Engineer: The target is ribonuclease P protein component 2 from Archaeoglobales, a subunit of the enzyme that trims precursor tRNAs. The site spans helices, strands and a connecting loop.

Target sequence: MKRLPPSLRHRKRYIAFRIIGLRTSDRTSDQSENIKKVAHKLMENLISLFGEVGLTNSSVWIEYMENEYGIIRCSNESLDKVMIAFSLISEIDGVKVLPITLGVSGTIKRCKMKYLKGGVESANATDGL

Starting binder, a nanobody: QVQLQESGGGLVQPGGSLRLSCAASGFTFSILSMGWFRQAPGKEREFVAASTLLVDLTNYADSVKGRFTISTDNAKNTVYLQMNSLNSGDTAVYYCAANTRGVGPGSSPDDYDYWGQGTQVTVSS

Predicted starting complex, target first:
Amino acid sequence: MKRLPPSLRHRKRYIAFRIIGLRTSDRTSDQSENIKKVAHKLMENLISLFGEVGLTNSSVWIEYMENEYGIIRCSNESLDKVMIAFSLISEIDGVKVLPITLGVSGTIKRCKMKYLKGGVESANATDGL
Amino acid sequence: QVQLQESGGGLVQPGGSLRLSCAASGFTFSILSMGWFRQAPGKEREFVAASTLLVDLTNYADSVKGRFTISTDNAKNTVYLQMNSLNSGDTAVYYCAANTRGVGPGSSPDDYDYWGQGTQVTVSS
Repeated sequence: MKRLPPSLRHRKRYIAFRIIGLRTSDRTSDQSENIKKVAHKLMENLISLFGEVGLTNSSVWIEYMENEYGIIRCSNESLDKVMIAFSLISEIDGVKVLPITLGVSGTIKRCKMKYLKGGVESANATDGL
Repeated sequence: QVQLQESGGGLVQPGGSLRLSCAASGFTFSILSMGWFRQAPGKEREFVAASTLLVDLTNYADSVKGRFTISTDNAKNTVYLQMNSLNSGDTAVYYCAANTRGVGPGSSPDDYDYWGQGTQVTVSS
């Protein structure tokens, strides 16, 4: 009889997102700065809402960003908290923004295919939730 | 060329202290967090401590809380680990780690995308 090890039950989740109003550029350094800014805002909101311990256990990082779009990685256990904290980002560099979650998937490949290419119109579709 | 360079390892008596340093160079992006992992012979690499560079938010393994202190010099992309009250269980190779995308001071190896080559710490019997 086979059982899945407990470590296989703590898989990462990938949240496709768009931040409407985000200042973008074709310069690589500007894309890296947007990763830093979004990560910092997400950190502030996670700490404010759920405390520092919640942040240290969430395995959150910005996997990918291009223009207004990107992918957040997190642990499966922290998915709901991260989506809430992301949704509360209201400004970056003093400019108002509107964060939108586009969907969730178990791999970066599926996340890009379902939510970042091909013009999917439904928001917040989830893969396997 | 991207590098993480550890220093400060060595042989120390039980109850003694060591201070490890790790300097990051060659990065074209901001480093968001740095930390320390260790690996004893025949064991898995385990988390020791980590800090974010901009706001000094820290995370410690339970086995080192109160004995080890992590600190950072964000102007130099450098992290330090002050290790006090060392015992034989602290003998290991200590690895520096860094990430450029992480939101917090993560405790998993999966939370880091750059690694140093390690420095040996030996607590004598």

How should I read the results?

Analyst: Every structure and effect on binding is a computational prediction, with nothing measured. Numbering runs sequentially along each chain rather than by an antibody scheme. Each round mutates the parent, the best binder so far.

Engineer: Would you expect V103->F, in CDR3, to destabilise the complex?

Analyst: Yes, it is likely destabilised severely. Valine nestles among target A39, L42, M43, L55 and V60, and its backbone hydrogen-bonds to that of V60. With phenylalanine the binder cannot be placed reliably, perhaps because the ring is too large for this hydrophobic pocket.

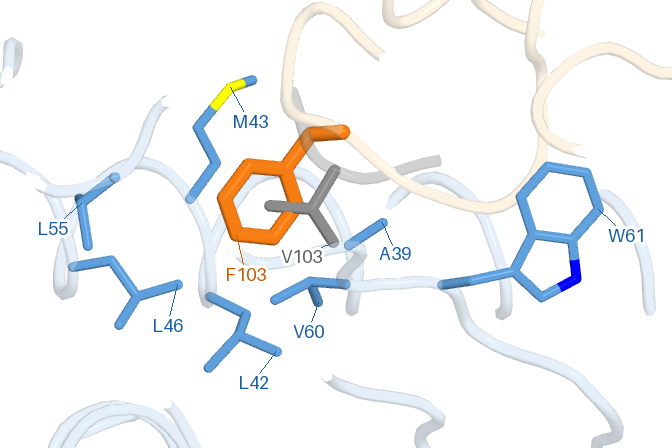
V103->F near target A39, L42, M43 and V60, with the old side chain gray, the new one orange and target residues blue. In every panel, a dashed line is a polar contact in that particular model; the text follows the consensus of the predictions, so the two can differ.

Engineer: Tag G106->L, also in CDR3: better, worse or tie.

Analyst: Predicted far worse. Glycine only grazes target T56, and the leucine variant has no dependable binding geometry. A branched, greasy side chain may be a poor match for this target loop.

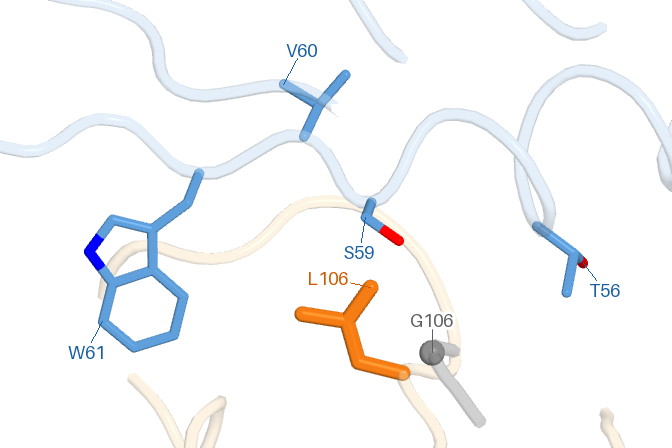
G106->L beside target T56, S59, V60 and W61.

Engineer: Categorise N99->D in CDR3: affinity-enhancing, affinity-reducing or affinity-neutral.

Analyst: Strongly affinity-reducing, by prediction. Asparagine just brushes target W61, and aspartate leaves the binder's placement uncertain. The added charge may be unwelcome, but so faint a contact doesn't explain the loss.

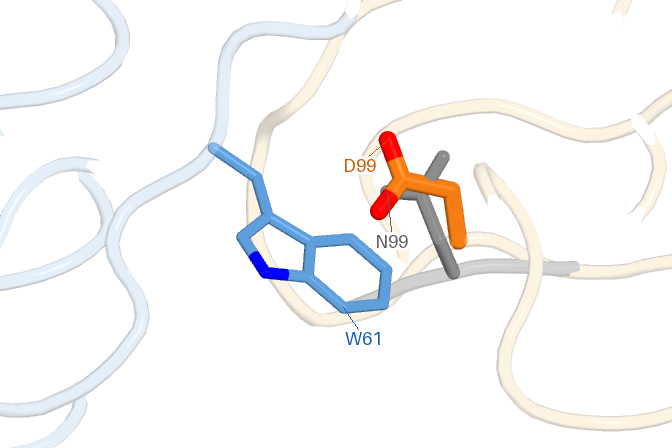
N99->D near target W61, with the variant laid onto the parent's pose.

Engineer: Where does V103->I land relative to the parent?

Analyst: Below it, as modelled. Isoleucine keeps valine's pocket contacts and backbone bond. Elsewhere, binder N99 now rests against target W61, but binder R101 loses its salt bridge to target E63. Even one extra carbon may shift CDR3.

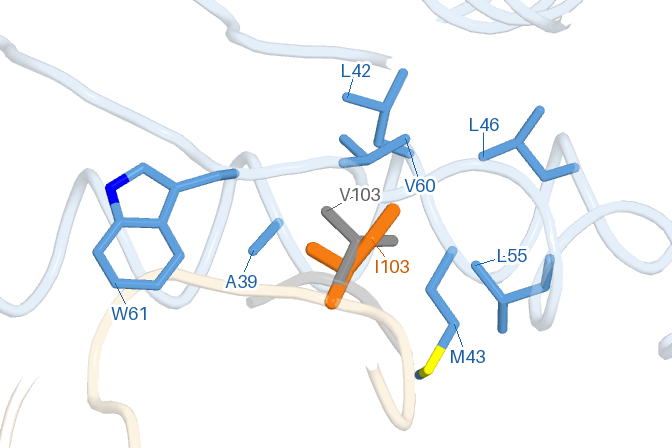
V103->I among target A39, L42, M43, L55 and V60.

Engineer: Classify the effect of V55->Q, in CDR2, on affinity: enhancing, neutral or detrimental?

Analyst: Predicted to be enhancing, so this variant replaces the starting design as parent. Both side chains lie against target M43, while binder D111 loses its packing with target S59. Glutamine may suit a partly exposed helix face, though these contacts don't establish why it helps.

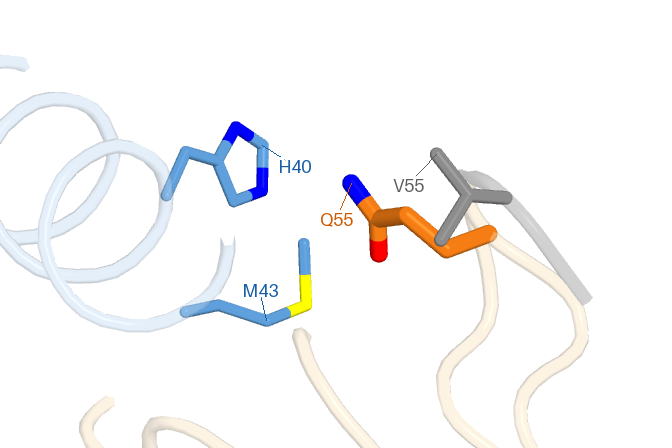
V55->Q beside target H40 and M43.

Engineer: Would you expect D111->N, in CDR3, to destabilise the complex?

Analyst: Yes, a large destabilisation is expected. Aspartate hydrogen-bonds to target S59 and forms a salt bridge with target R73. Neutral asparagine makes only a hydrogen bond to R73, apparently a poor substitute in this parent.

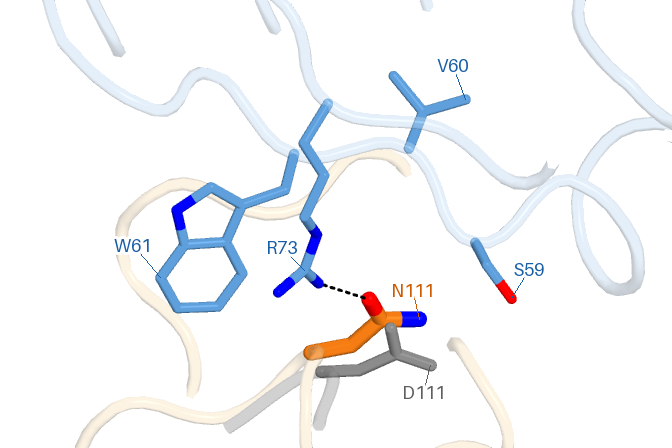
D111->N with target S59, V60, W61 and R73.

Engineer: Is R101->Q, in CDR3, better, worse or a tie?

Analyst: Computed to be much worse. Glutamine retains arginine's contact with target I35 and W61 and its backbone pairing with I62. It trades packing against I62 for another hydrogen bond there, and loses both the salt bridge and the hydrogen bond to target E63. Binder L57 gains contact with target L55, but arginine's reach and charge probably matter more.

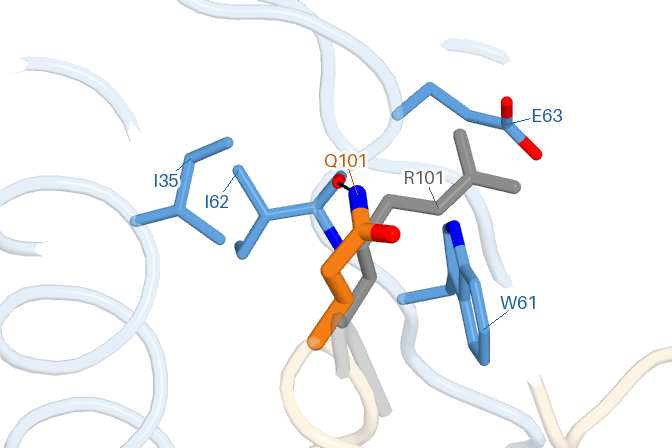
R101->Q with target I35, W61, I62 and E63.

Engineer: Which affinity category fits D113->H, late in CDR3?

Analyst: Affinity-reducing, in the prediction. Aspartate and histidine both lean against target W61, so the contacts offer no clear cause. Losing the negative charge is one possibility.

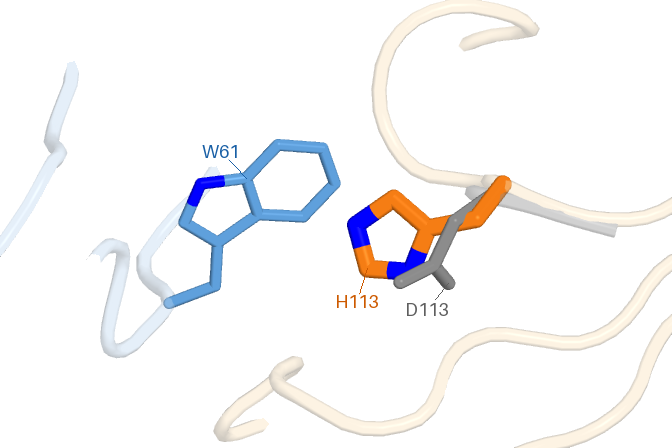
D113->H beside target W61.

Engineer: Where does V103->L fall against the parent?

Analyst: Far below it, computationally. Valine sits among target A39, L42, M43 and V60, whereas leucine yields no trustworthy complex. Together with phenylalanine and isoleucine, this suggests a tight pocket that prefers a small, beta-branched side chain.

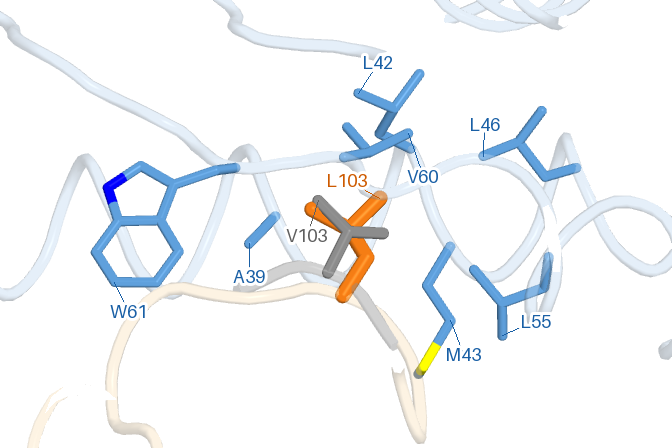
V103->L among target A39, L42, M43 and V60.

Engineer: How would you classify G102->K, in CDR3?

Analyst: Highly detrimental to predicted affinity. Glycine lightly touches target A39, V60 and W61; with lysine, no convincing arrangement emerges. Both neighbouring binder residues pair with the target's backbone, so there may be little room for a side chain between them.

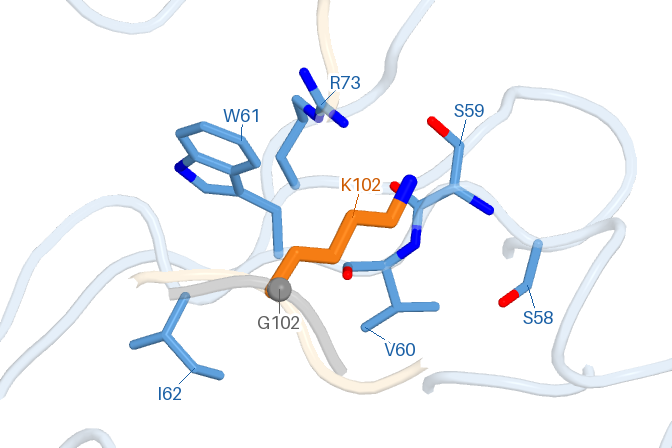
G102->K near target S59, V60, W61 and R73, with the variant laid onto the parent's pose.

Engineer: Would G106->Q destabilise the complex?

Analyst: No, it is likely stabilised, and the mutation is carried forward. Glycine has no consistent partner in this parent. Glutamine lies against target T56 and hydrogen-bonds to the target backbone at L55, S58 and S59, as well as to the S58 side chain. Binder D111 also regains its packing with S59. An amide can satisfy this loop's polar groups, which plausibly explains the contrast with leucine.

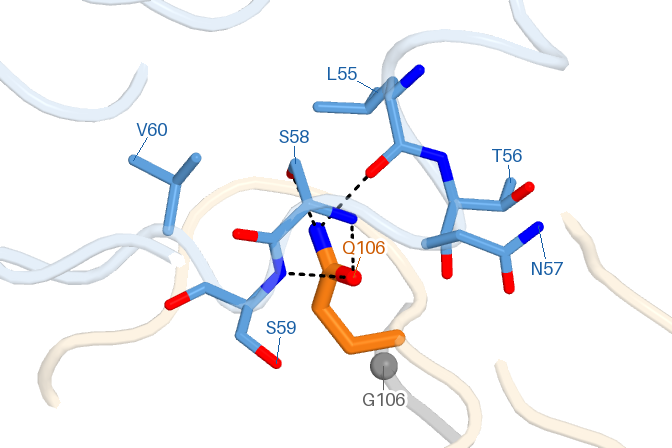
G106->Q alongside target L55, T56, N57, S58 and S59.

Engineer: On this parent, tag D111->N: better, worse or tie.

Analyst: Worse, as predicted. Asparagine meets target W61 and hydrogen-bonds to target R73, but gives up the salt bridge and the contacts with target S59. Binder L57 also loses touch with target E52, and binder Q106 loses its bond to the target S58 side chain, so the disturbance seems to spread.

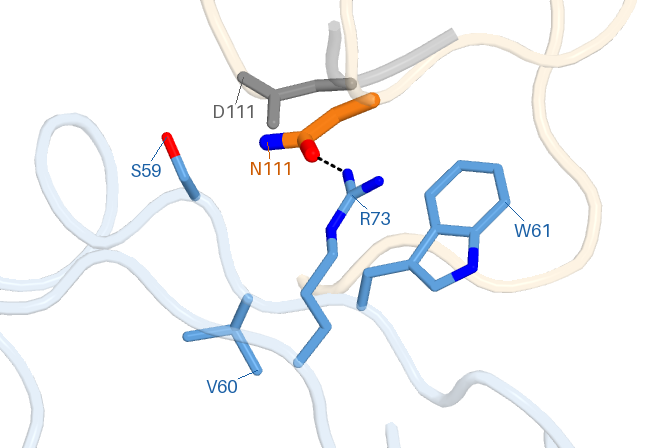
D111->N near target S59, V60, W61 and R73.

Engineer: Categorise D110->K, in CDR3, by its effect on affinity.

Analyst: Expected to be sharply affinity-reducing. Aspartate forms a salt bridge with target K12, and its backbone hydrogen-bonds to target R73. Lysine loses both and only skims target W61 and R73, probably because like charges repel.

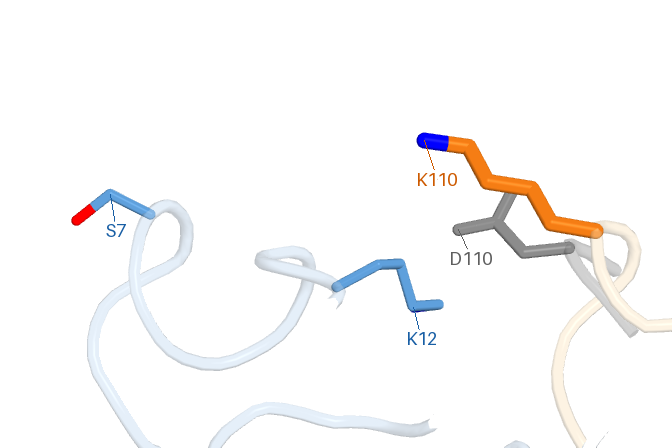
D110->K with target S7 and K12.

Engineer: Where does F29->S, in CDR1, land relative to the parent?

Analyst: Above it in the predictions, making it the new parent. Phenylalanine rests against target T28, S32 and I35, while serine hydrogen-bonds to S32. A small polar group may suit this largely polar patch better than an aromatic ring.

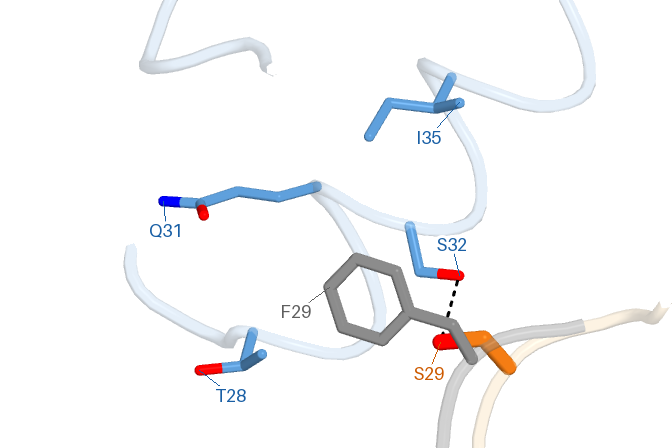
F29->S near target T28, Q31, S32 and I35.

Engineer: With that serine in place, is D111->N enhancing, neutral or detrimental?

Analyst: About neutral for computed affinity, so the parent keeps aspartate. The salt bridge to target R73 again becomes a hydrogen bond. Asparagine stays against target S59 but bonds to the target V60 backbone instead, which may compensate. Binder Q106 gains packing with S59 and loses its bond to the target S58 backbone. A mutation's cost can evidently depend on its parent.

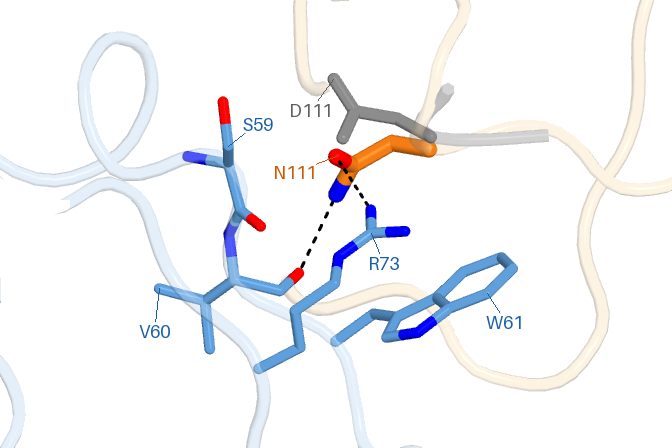
D111->N beside target S59, V60, W61 and R73.

Engineer: Would you expect P105->G, in CDR3, to destabilise the complex?

Analyst: Yes, the predicted loss is large. Proline hardly reaches target L55. Glycine makes backbone bonds with target L55 and T56, and binder G104 adds one with target V60. However, binder V103 loses packing with target L42 and V60, as does binder Q55 with target H40. Proline's rigidity probably helps seat the valine.

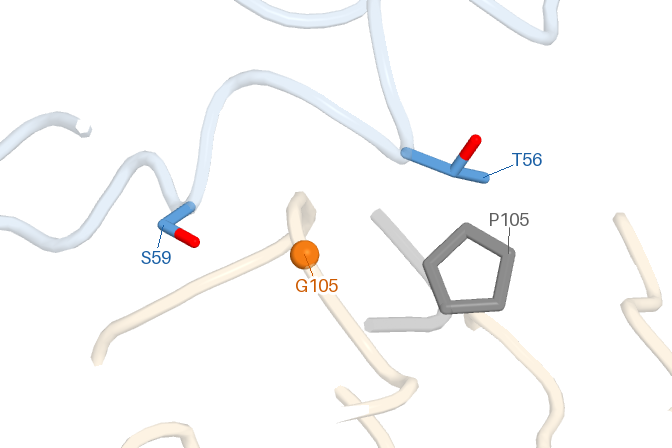
P105->G near target T56 and S59, with the parent laid onto the variant's pose.

Engineer: Better, worse or tie for D113->K?

Analyst: Modelled as worse. Aspartate's contact with target W61 dwindles to a light touch with lysine, and binder R101 loses its salt bridge to target E63. As with histidine, removing the acid may be part of the cost.

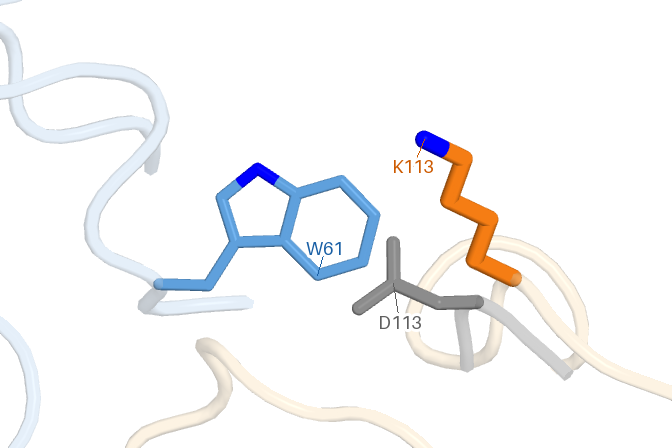
D113->K beside target W61.

Engineer: Which design is best overall?

Analyst: The one carrying F29->S + V55->Q + G106->Q, predicted to be far better than the start, with a confidently modelled interface.

Its sequence: QVQLQESGGGLVQPGGSLRLSCAASGFTSSILSMGWFRQAPGKEREFVAASTLLQDLTNYADSVKGRFTISTDNAKNTVYLQMNSLNSGDTAVYYCAANTRGVGPQSSPDDYDYWGQGTQVTVSS

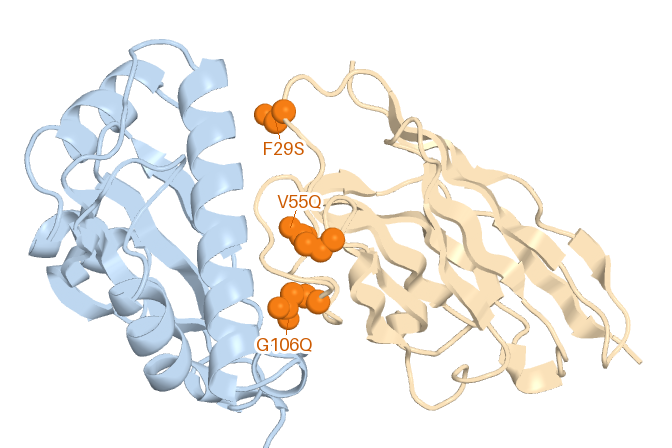
The final complex, with the target pale blue, the binder pale orange and the side chains that differ from the start as orange spheres.

Engineer: What does this target want from a binder?

Analyst: The predictions favor an interface carried by CDR3, its backbone paired with target V60 and I62. They favor valine at binder 103 for the hydrophobic pocket, arginine at 101 to reach target E63, and glutamine at 106 to bond along the target backbone from L55 to S59. Aspartate is preferred at binder 110, opposite target K12, and at 113, beside target W61. The advantage of binder D111, facing target R73, depends on the parent.

Outside CDR3, they favor polar residues: in the final design, binder S29 hydrogen-bonds to target S32, and binder Q55 bonds to target H40 while lying against target M43.

They argue against enlarging binder V103, putting leucine at 106 or aspartate at 99, placing lysine at 102, 110 or 113, and swapping P105 for glycine. Even residues that scarcely meet the target can matter, perhaps by holding the loop in shape.